# Side-chain replacements in a minibinder against holo-[acyl-carrier-protein] synthase

The target was a Terrabacteria holo-[acyl-carrier-protein] synthase, the enzyme that attaches phosphopantetheine to acyl carrier protein. The site consisted mostly of strands near the two ends of its sequence. All structures and outcomes were computed, and none was measured.

Target sequence: MIYGIGIDITNIDRFKALHNPTSFIKKVLTDKEQAELAGKSGQRAYEFLAGHFSVKESYSKAYGTGLGKKLNFQDIEVEYDDNGRPVISNHPFAGVAHVSISHSKHHVVTQVILEGD

Starting binder, 84 residues: NPNDPEVSTELLPPERRDGRIVRILHVRIANVPASEVDDLAQLAVDAIRQVGGELLEPVQATLMPDGKFTLRLTVVVDDEDDNQ

A model of the two together, with the target as the first chain:
Amino acid sequence: MIYGIGIDITNIDRFKALHNPTSFIKKVLTDKEQAELAGKSGQRAYEFLAGHFSVKESYSKAYGTGLGKKLNFQDIEVEYDDNGRPVISNHPFAGVAHVSISHSKHHVVTQVILEGD
Amino acid sequence: NPNDPEVSTELLPPERRDGRIVRILHVRIANVPASEVDDLAQLAVDAIRQVGGELLEPVQATLMPDGKFTLRLTVVVDDEDDNQ
Repeated sequence: MIYGIGIDITNIDRFKALHNPTSFIKKVLTDKEQAELAGKSGQRAYEFLAGHFSVKESYSKAYGTGLGKKLNFQDIEVEYDDNGRPVISNHPFAGVAHVSISHSKHHVVTQVILEGD
Repeated sequence: NPNDPEVSTELLPPERRDGRIVRILHVRIANVPASEVDDLAQLAVDAIRQVGGELLEPVQATLMPDGKFTLRLTVVVDDEDDNQ
């Protein structure tokens, strides 16, 4: 059964103007995700940040709590499969998380569906 | 950021259609500049379709008093098949 559905739209350009990018990255990305970001530069790095931030926002909407004391950015980890499709590899929901990411030049749109038994 | 497009959703209770259980999802995207309407509508449709959702009607775009658009999507998503 579907537990929840979350959708988020994030402007990629906001990540070009971060006041303290190191602090933001440490807050939002897991250690594994930070290692993946280190291999990227320019627009690809901004898209990576925007995509992961947006997935975690969508997850928090699907989970029903938002991000805060009950659900932290660090509780959610995104990986990519062999075909380059995103998967949520670690998360607190006792069930399956389905995710999609779509980009335009300026925005990313993400969706998360949480399914339980 | 209050100047960026903002998404809100309403997920309706399960209902039965054609021997399947489905969920109706209302999606609202606010603060969309006129120049971004087509791109954001297509992005939202693409994201929904990637997870198996379908639109019940075309995306509706409404011009708001502040000169920005609000987009509305009505989405159906299959839930579990509990007839087994």

Each design was made from, and compared with, the parent sequence, meaning the best binder predicted up to that point.

## 1. Val77→Met

Binder strand residue Val77 rested against target Ile2. Swapping in methionine was predicted to leave an equally good binder, and the parent sequence was kept. Met77 only grazed target Ile5 and Ile113, apparently trading one minor hydrophobic interaction for others.

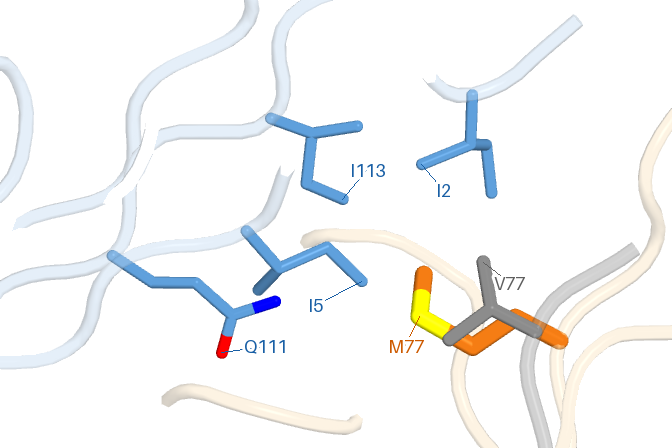
Val77→Met (old side chain gray, new orange), with target Ile2, Ile5, Gln111 and Ile113 in blue. The close-ups each come from a single predicted structure, whose polar contacts are dashed; the discussion ignores those that don't recur across predictions.

## 2. Val7→Tyr/Ile29→Thr

Both binder strand residues touched target Ile9; Val7 also met target Ile7 and Asp8, and its backbone hydrogen-bonded to Lys61. Severe impairment of predicted binding followed, and the pair was discarded. No reliable pose emerged. Tyrosine's bulk, threonine's polarity or both may have disrupted hydrophobic packing.

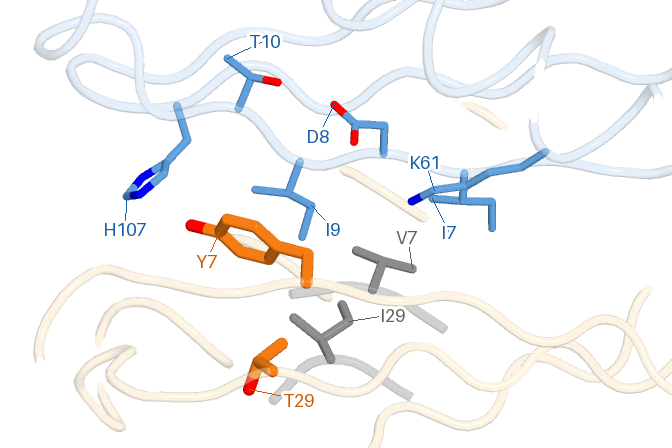
Val7→Tyr/Ile29→Thr overlaid on the earlier pose, with target Ile7, Asp8, Ile9 and Lys61.

## 3. Asp79→Tyr

Binder loop residue Asp79 touched target Met1 and Ile2 and hydrogen-bonded to the Ile2 backbone, close to like-charged Glu115. With tyrosine, the design ranked far below the parent sequence in predicted binding and was dropped. Tyr79 made no lasting contact, suggesting that aspartate's anchoring outweighed any repulsion.

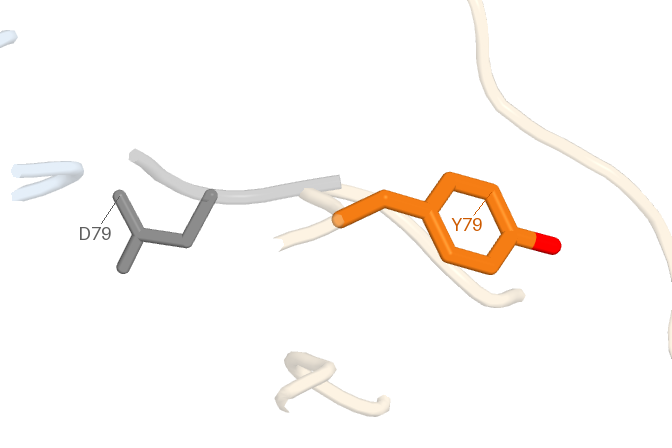
Asp79→Tyr, with the old binder overlaid on the new pose.

## 4. His26→Asp

Binder strand residue His26 had no persistent target contact. For predicted binding, aspartate was beneficial, and this design became the parent sequence. Asp26 made no steady contact either, so the effect was presumably indirect. Binder Ile48 now reached target Ile7, while binder Ala47 and Gln50 gained hydrogen bonds and Val7 lost one.

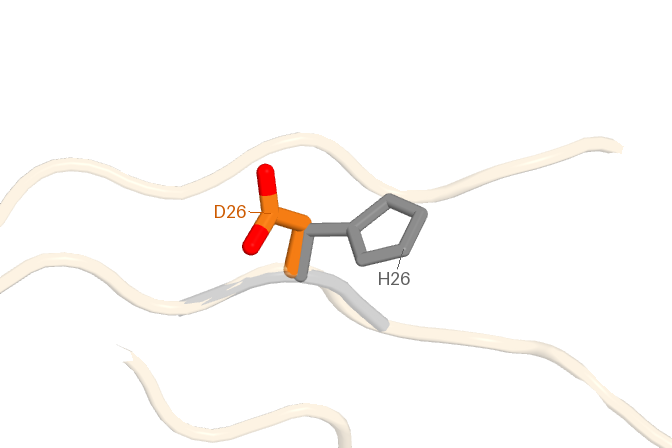
His26→Asp, with no target residue close enough to draw.

## 5. Ala47→Lys

Binder helix residue Ala47 touched target Val109, and its backbone hydrogen-bonded to Ser100 and Ser102. Our calculations indicated that lysine disfavored complex formation, and it was rejected. Lys47 bonded to both serines and reached target Gln111, but binder Leu43 lost target Ser102 and His103. The long, charged chain may have unsettled neighboring packing.

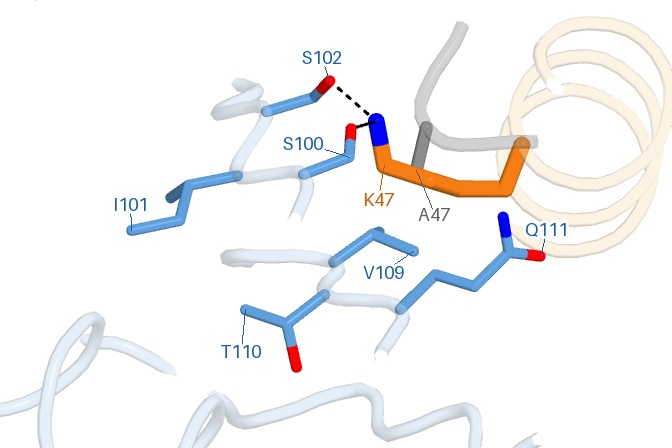
Ala47→Lys, with target Ser100, Ser102, Val109 and Gln111.

## 6. Asp82→Asn

Binder loop residue Asp82 lacked a steady target partner. Asparagine left predicted affinity about the same and was not retained. It too stayed unengaged, suggesting that this charge mattered little.

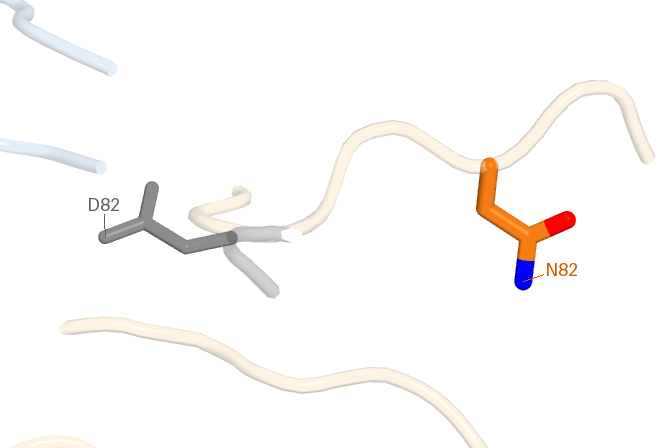
Asp82→Asn, with the old binder overlaid on the new pose.

## 7. Arg23→Leu/Val27→Leu

On one binder strand, Arg23 touched target Ile2 and hydrogen-bonded to its backbone, while Val27 met target Ile7. The computed result was greatly impaired binding, and neither replacement was kept. Both leucines retained those partners, but the hydrogen bond vanished, the pose shifted, and binder Leu11 left target Gly4 and Ile5. Either the missing bond or added bulk at position 27 could have contributed.

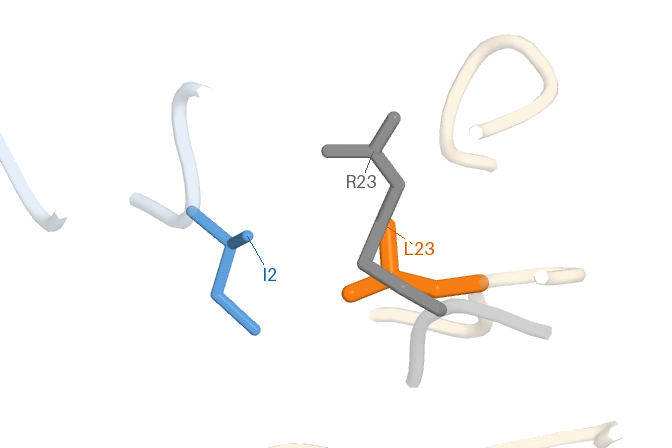
Arg23→Leu, with target Ile2.

## 8. Leu43→Met

Binder helix residue Leu43 lay against target Ser102, His103, Ser104, His107 and Val109. With methionine, the design was predicted to rank alongside the parent sequence, which stood. Met43 kept Ser104, His107 and Val109; hydrogen bonds gained by binder Val7 and Thr9 perhaps offset the losses.

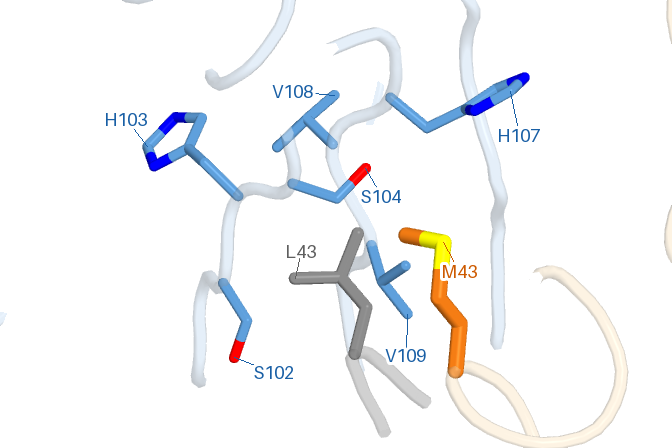
Leu43→Met, with target Ser102, His103, Ser104, His107 and Val109.

## 9. Ala47→Val

Binder Ala47, beside target Ser100, Ser102 and Val109, was replaced again. In the modelled complex, valine was beneficial, and it was carried forward. Val47 kept the backbone bond to target Ser100 and nestled against Ser100, Ile101, Ser102, Val109 and Gln111, while binder Asp46 bonded to target Ser102. A compact, branched side chain probably filled space that alanine left empty and lysine fitted poorly.

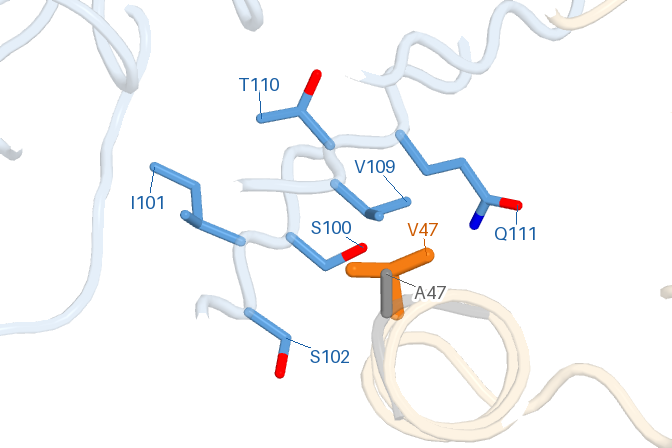
Ala47→Val, with target Ser100, Ile101, Ser102, Val109 and Gln111.

## 10. Leu11→Phe/Leu25→Trp

Both binder strand leucines contacted target Ile5, and Leu11 also covered target Gly4. Calculations indicated that the pair disfavored complex formation, so it was dropped. Trp25 additionally reached target Ile7 and Gln111, but Phe11 lost Gly4, and binder Arg23 released target Ile2. One or both rings may have been too bulky.

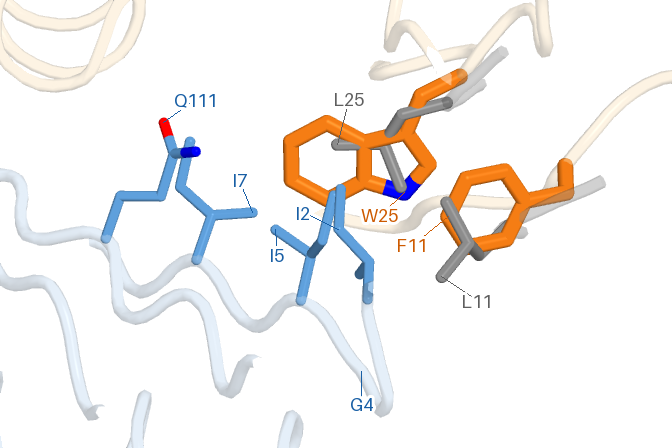
Leu11→Phe/Leu25→Trp, with target Ile2, Gly4, Ile5, Ile7 and Gln111.

## 11. Asp39→Thr

Binder helix residue Asp39 made no sustained target contact. Swapping in threonine gave comparable predicted binding, and the parent sequence remained. Thr39 merely brushed target Ser104, consistent with a peripheral position.

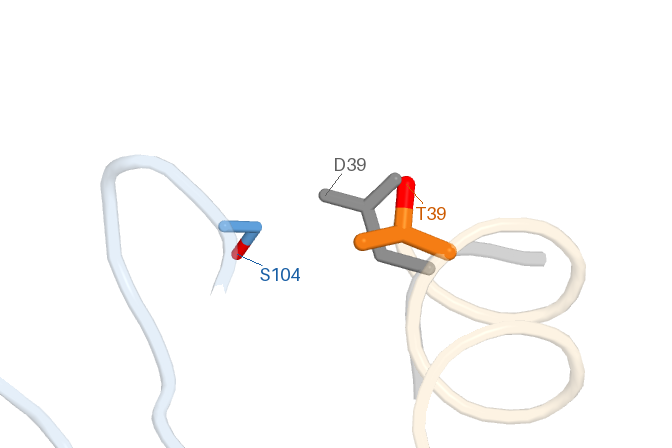
Asp39→Thr, with target Ser104.

## 12. Asp26→His/Val51→Leu

Binder Asp26 had no steady partner, whereas helix residue Val51 touched target Ile113. Enhanced binding was predicted, and both replacements entered the parent sequence. His26 remained unengaged, while Leu51 spanned target His98, Val99, Ser100, Gln111 and Ile113. That wider coverage was a plausible explanation, although leucine was never tested alone.

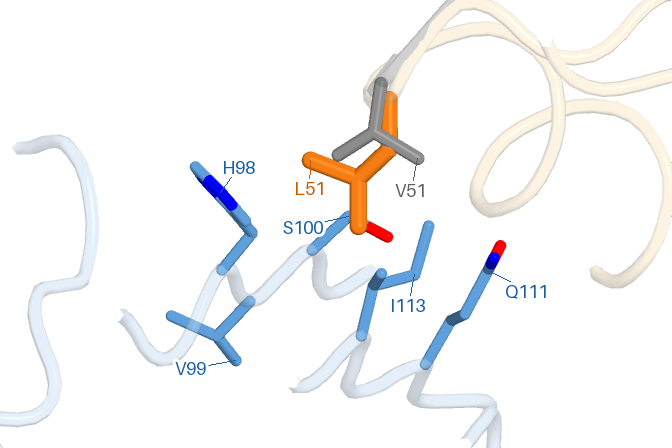
Val51→Leu, with target His98, Val99, Ser100, Gln111 and Ile113.

## 13. Ile48→Ala

Binder helix residue Ile48 contacted target Ile7, and its backbone hydrogen-bonded to target Gln111. With alanine, predicted binding fell far below that of the parent sequence, and the design was rejected. Ala48 held neither interaction, probably because a methyl group could not reach Ile7 and keep the helix seated.

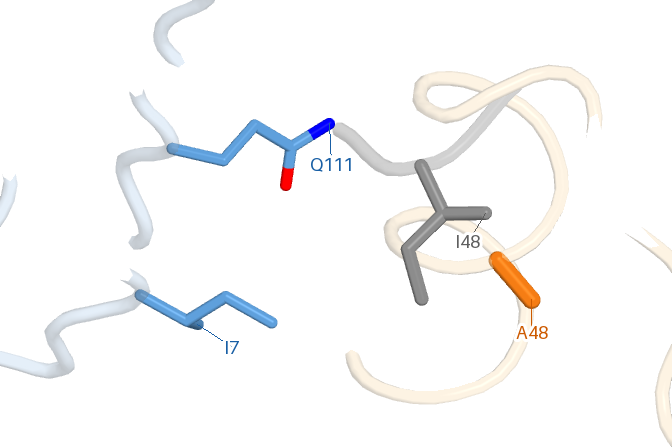
Ile48→Ala, with target Ile7 and Gln111.

## 14. Val47→Tyr/Leu51→Arg

Binder Val47 and Leu51 together covered the target strands around Ser100 and Gln111. For computed binding, the pair was highly detrimental and was discarded. Both new residues formed hydrogen bonds, but Arg51 touched only target Ser100, and binder Glu36 and Leu40 lost target His107 and Ile9, respectively. Polar bonds apparently could not compensate for disturbed packing, though neither replacement was isolated.

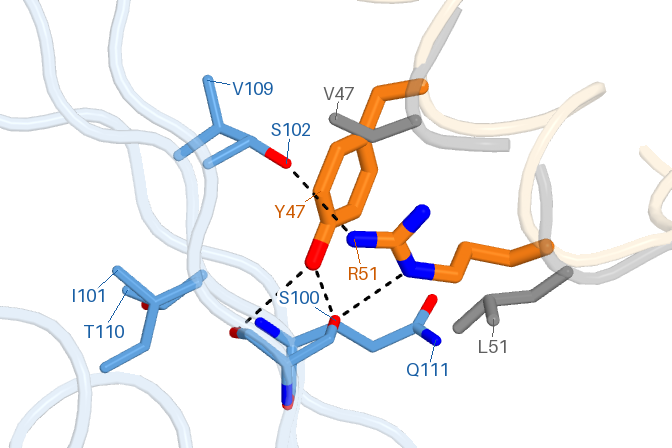
Val47→Tyr/Leu51→Arg, with the old binder overlaid on the new pose beside target Ser100, Ser102, Val109 and Gln111.

## 15. Leu12→Gly

Binder loop residue Leu12 did not consistently touch the target. Our calculations indicated that glycine was neutral toward complex formation, and it was not adopted. Gly12 likewise lacked a partner, suggesting little role for this side chain at the interface.

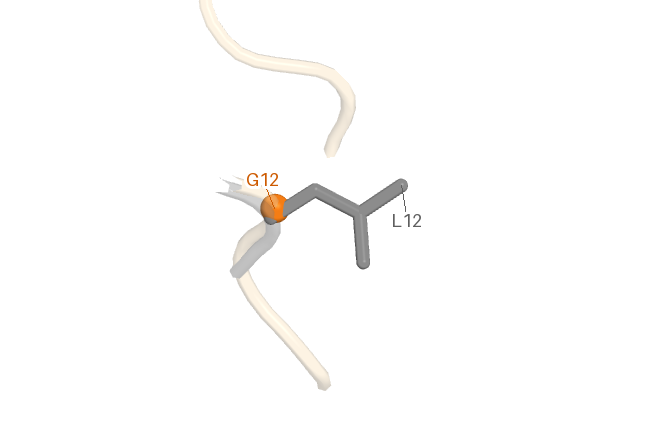
Leu12→Gly, with no target residue close enough to draw.

## 16. Asn1→Asp

The binder's terminal Asn1 had no stable target contact. Aspartate was expected to leave an equally good binder, and the parent sequence was kept. Asp1 also stayed unengaged, so its charge probably had little influence.

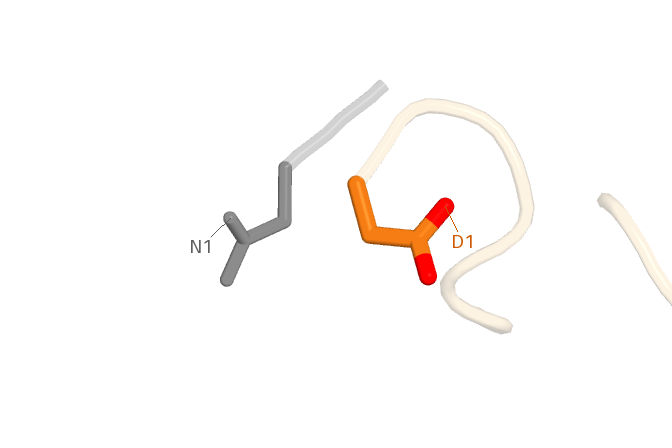
Asn1→Asp, with the old binder overlaid on the new pose.

## Final design and target preferences

Design 12 was the best overall, with predicted binding far better than that of the starting binder. Because position 26 had reverted to histidine, it differed from the start only by Ala47→Val/Val51→Leu.

Final sequence: NPNDPEVSTELLPPERRDGRIVRILHVRIANVPASEVDDLAQLAVDVIRQLGGELLEPVQATLMPDGKFTLRLTVVVDDEDDNQ

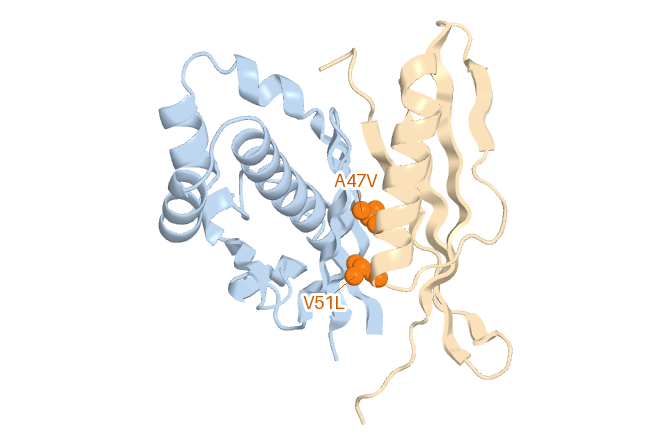
The final complex, with the target pale blue, the binder pale orange and side chains differing from the start as orange spheres.

The predictions favored medium-sized aliphatic side chains along the binder helix: leucine or methionine at 43, valine at 47, isoleucine at 48 and leucine at 51. These covered target Ile7 and the surface around Ser100, Val109 and Ile113. On the binder strands, Val7, Leu11, Leu25, Val27 and Ile29 supplied matching nonpolar surfaces for target Ile5, Ile7 and Ile9, although they were tested only in pairs. At binder positions 23 and 79, the favored designs kept polar side chains able to hydrogen-bond to the target Ile2 backbone.

The predictions disfavored truncating binder Ile48, placing lysine at 47 or tyrosine at 79, and combinations that put aromatic or charged residues into the aliphatic contact surface. Replacements away from the interface were mostly neutral, position 26 excepted. Close hydrophobic fit appeared to matter more than additional hydrogen bonds.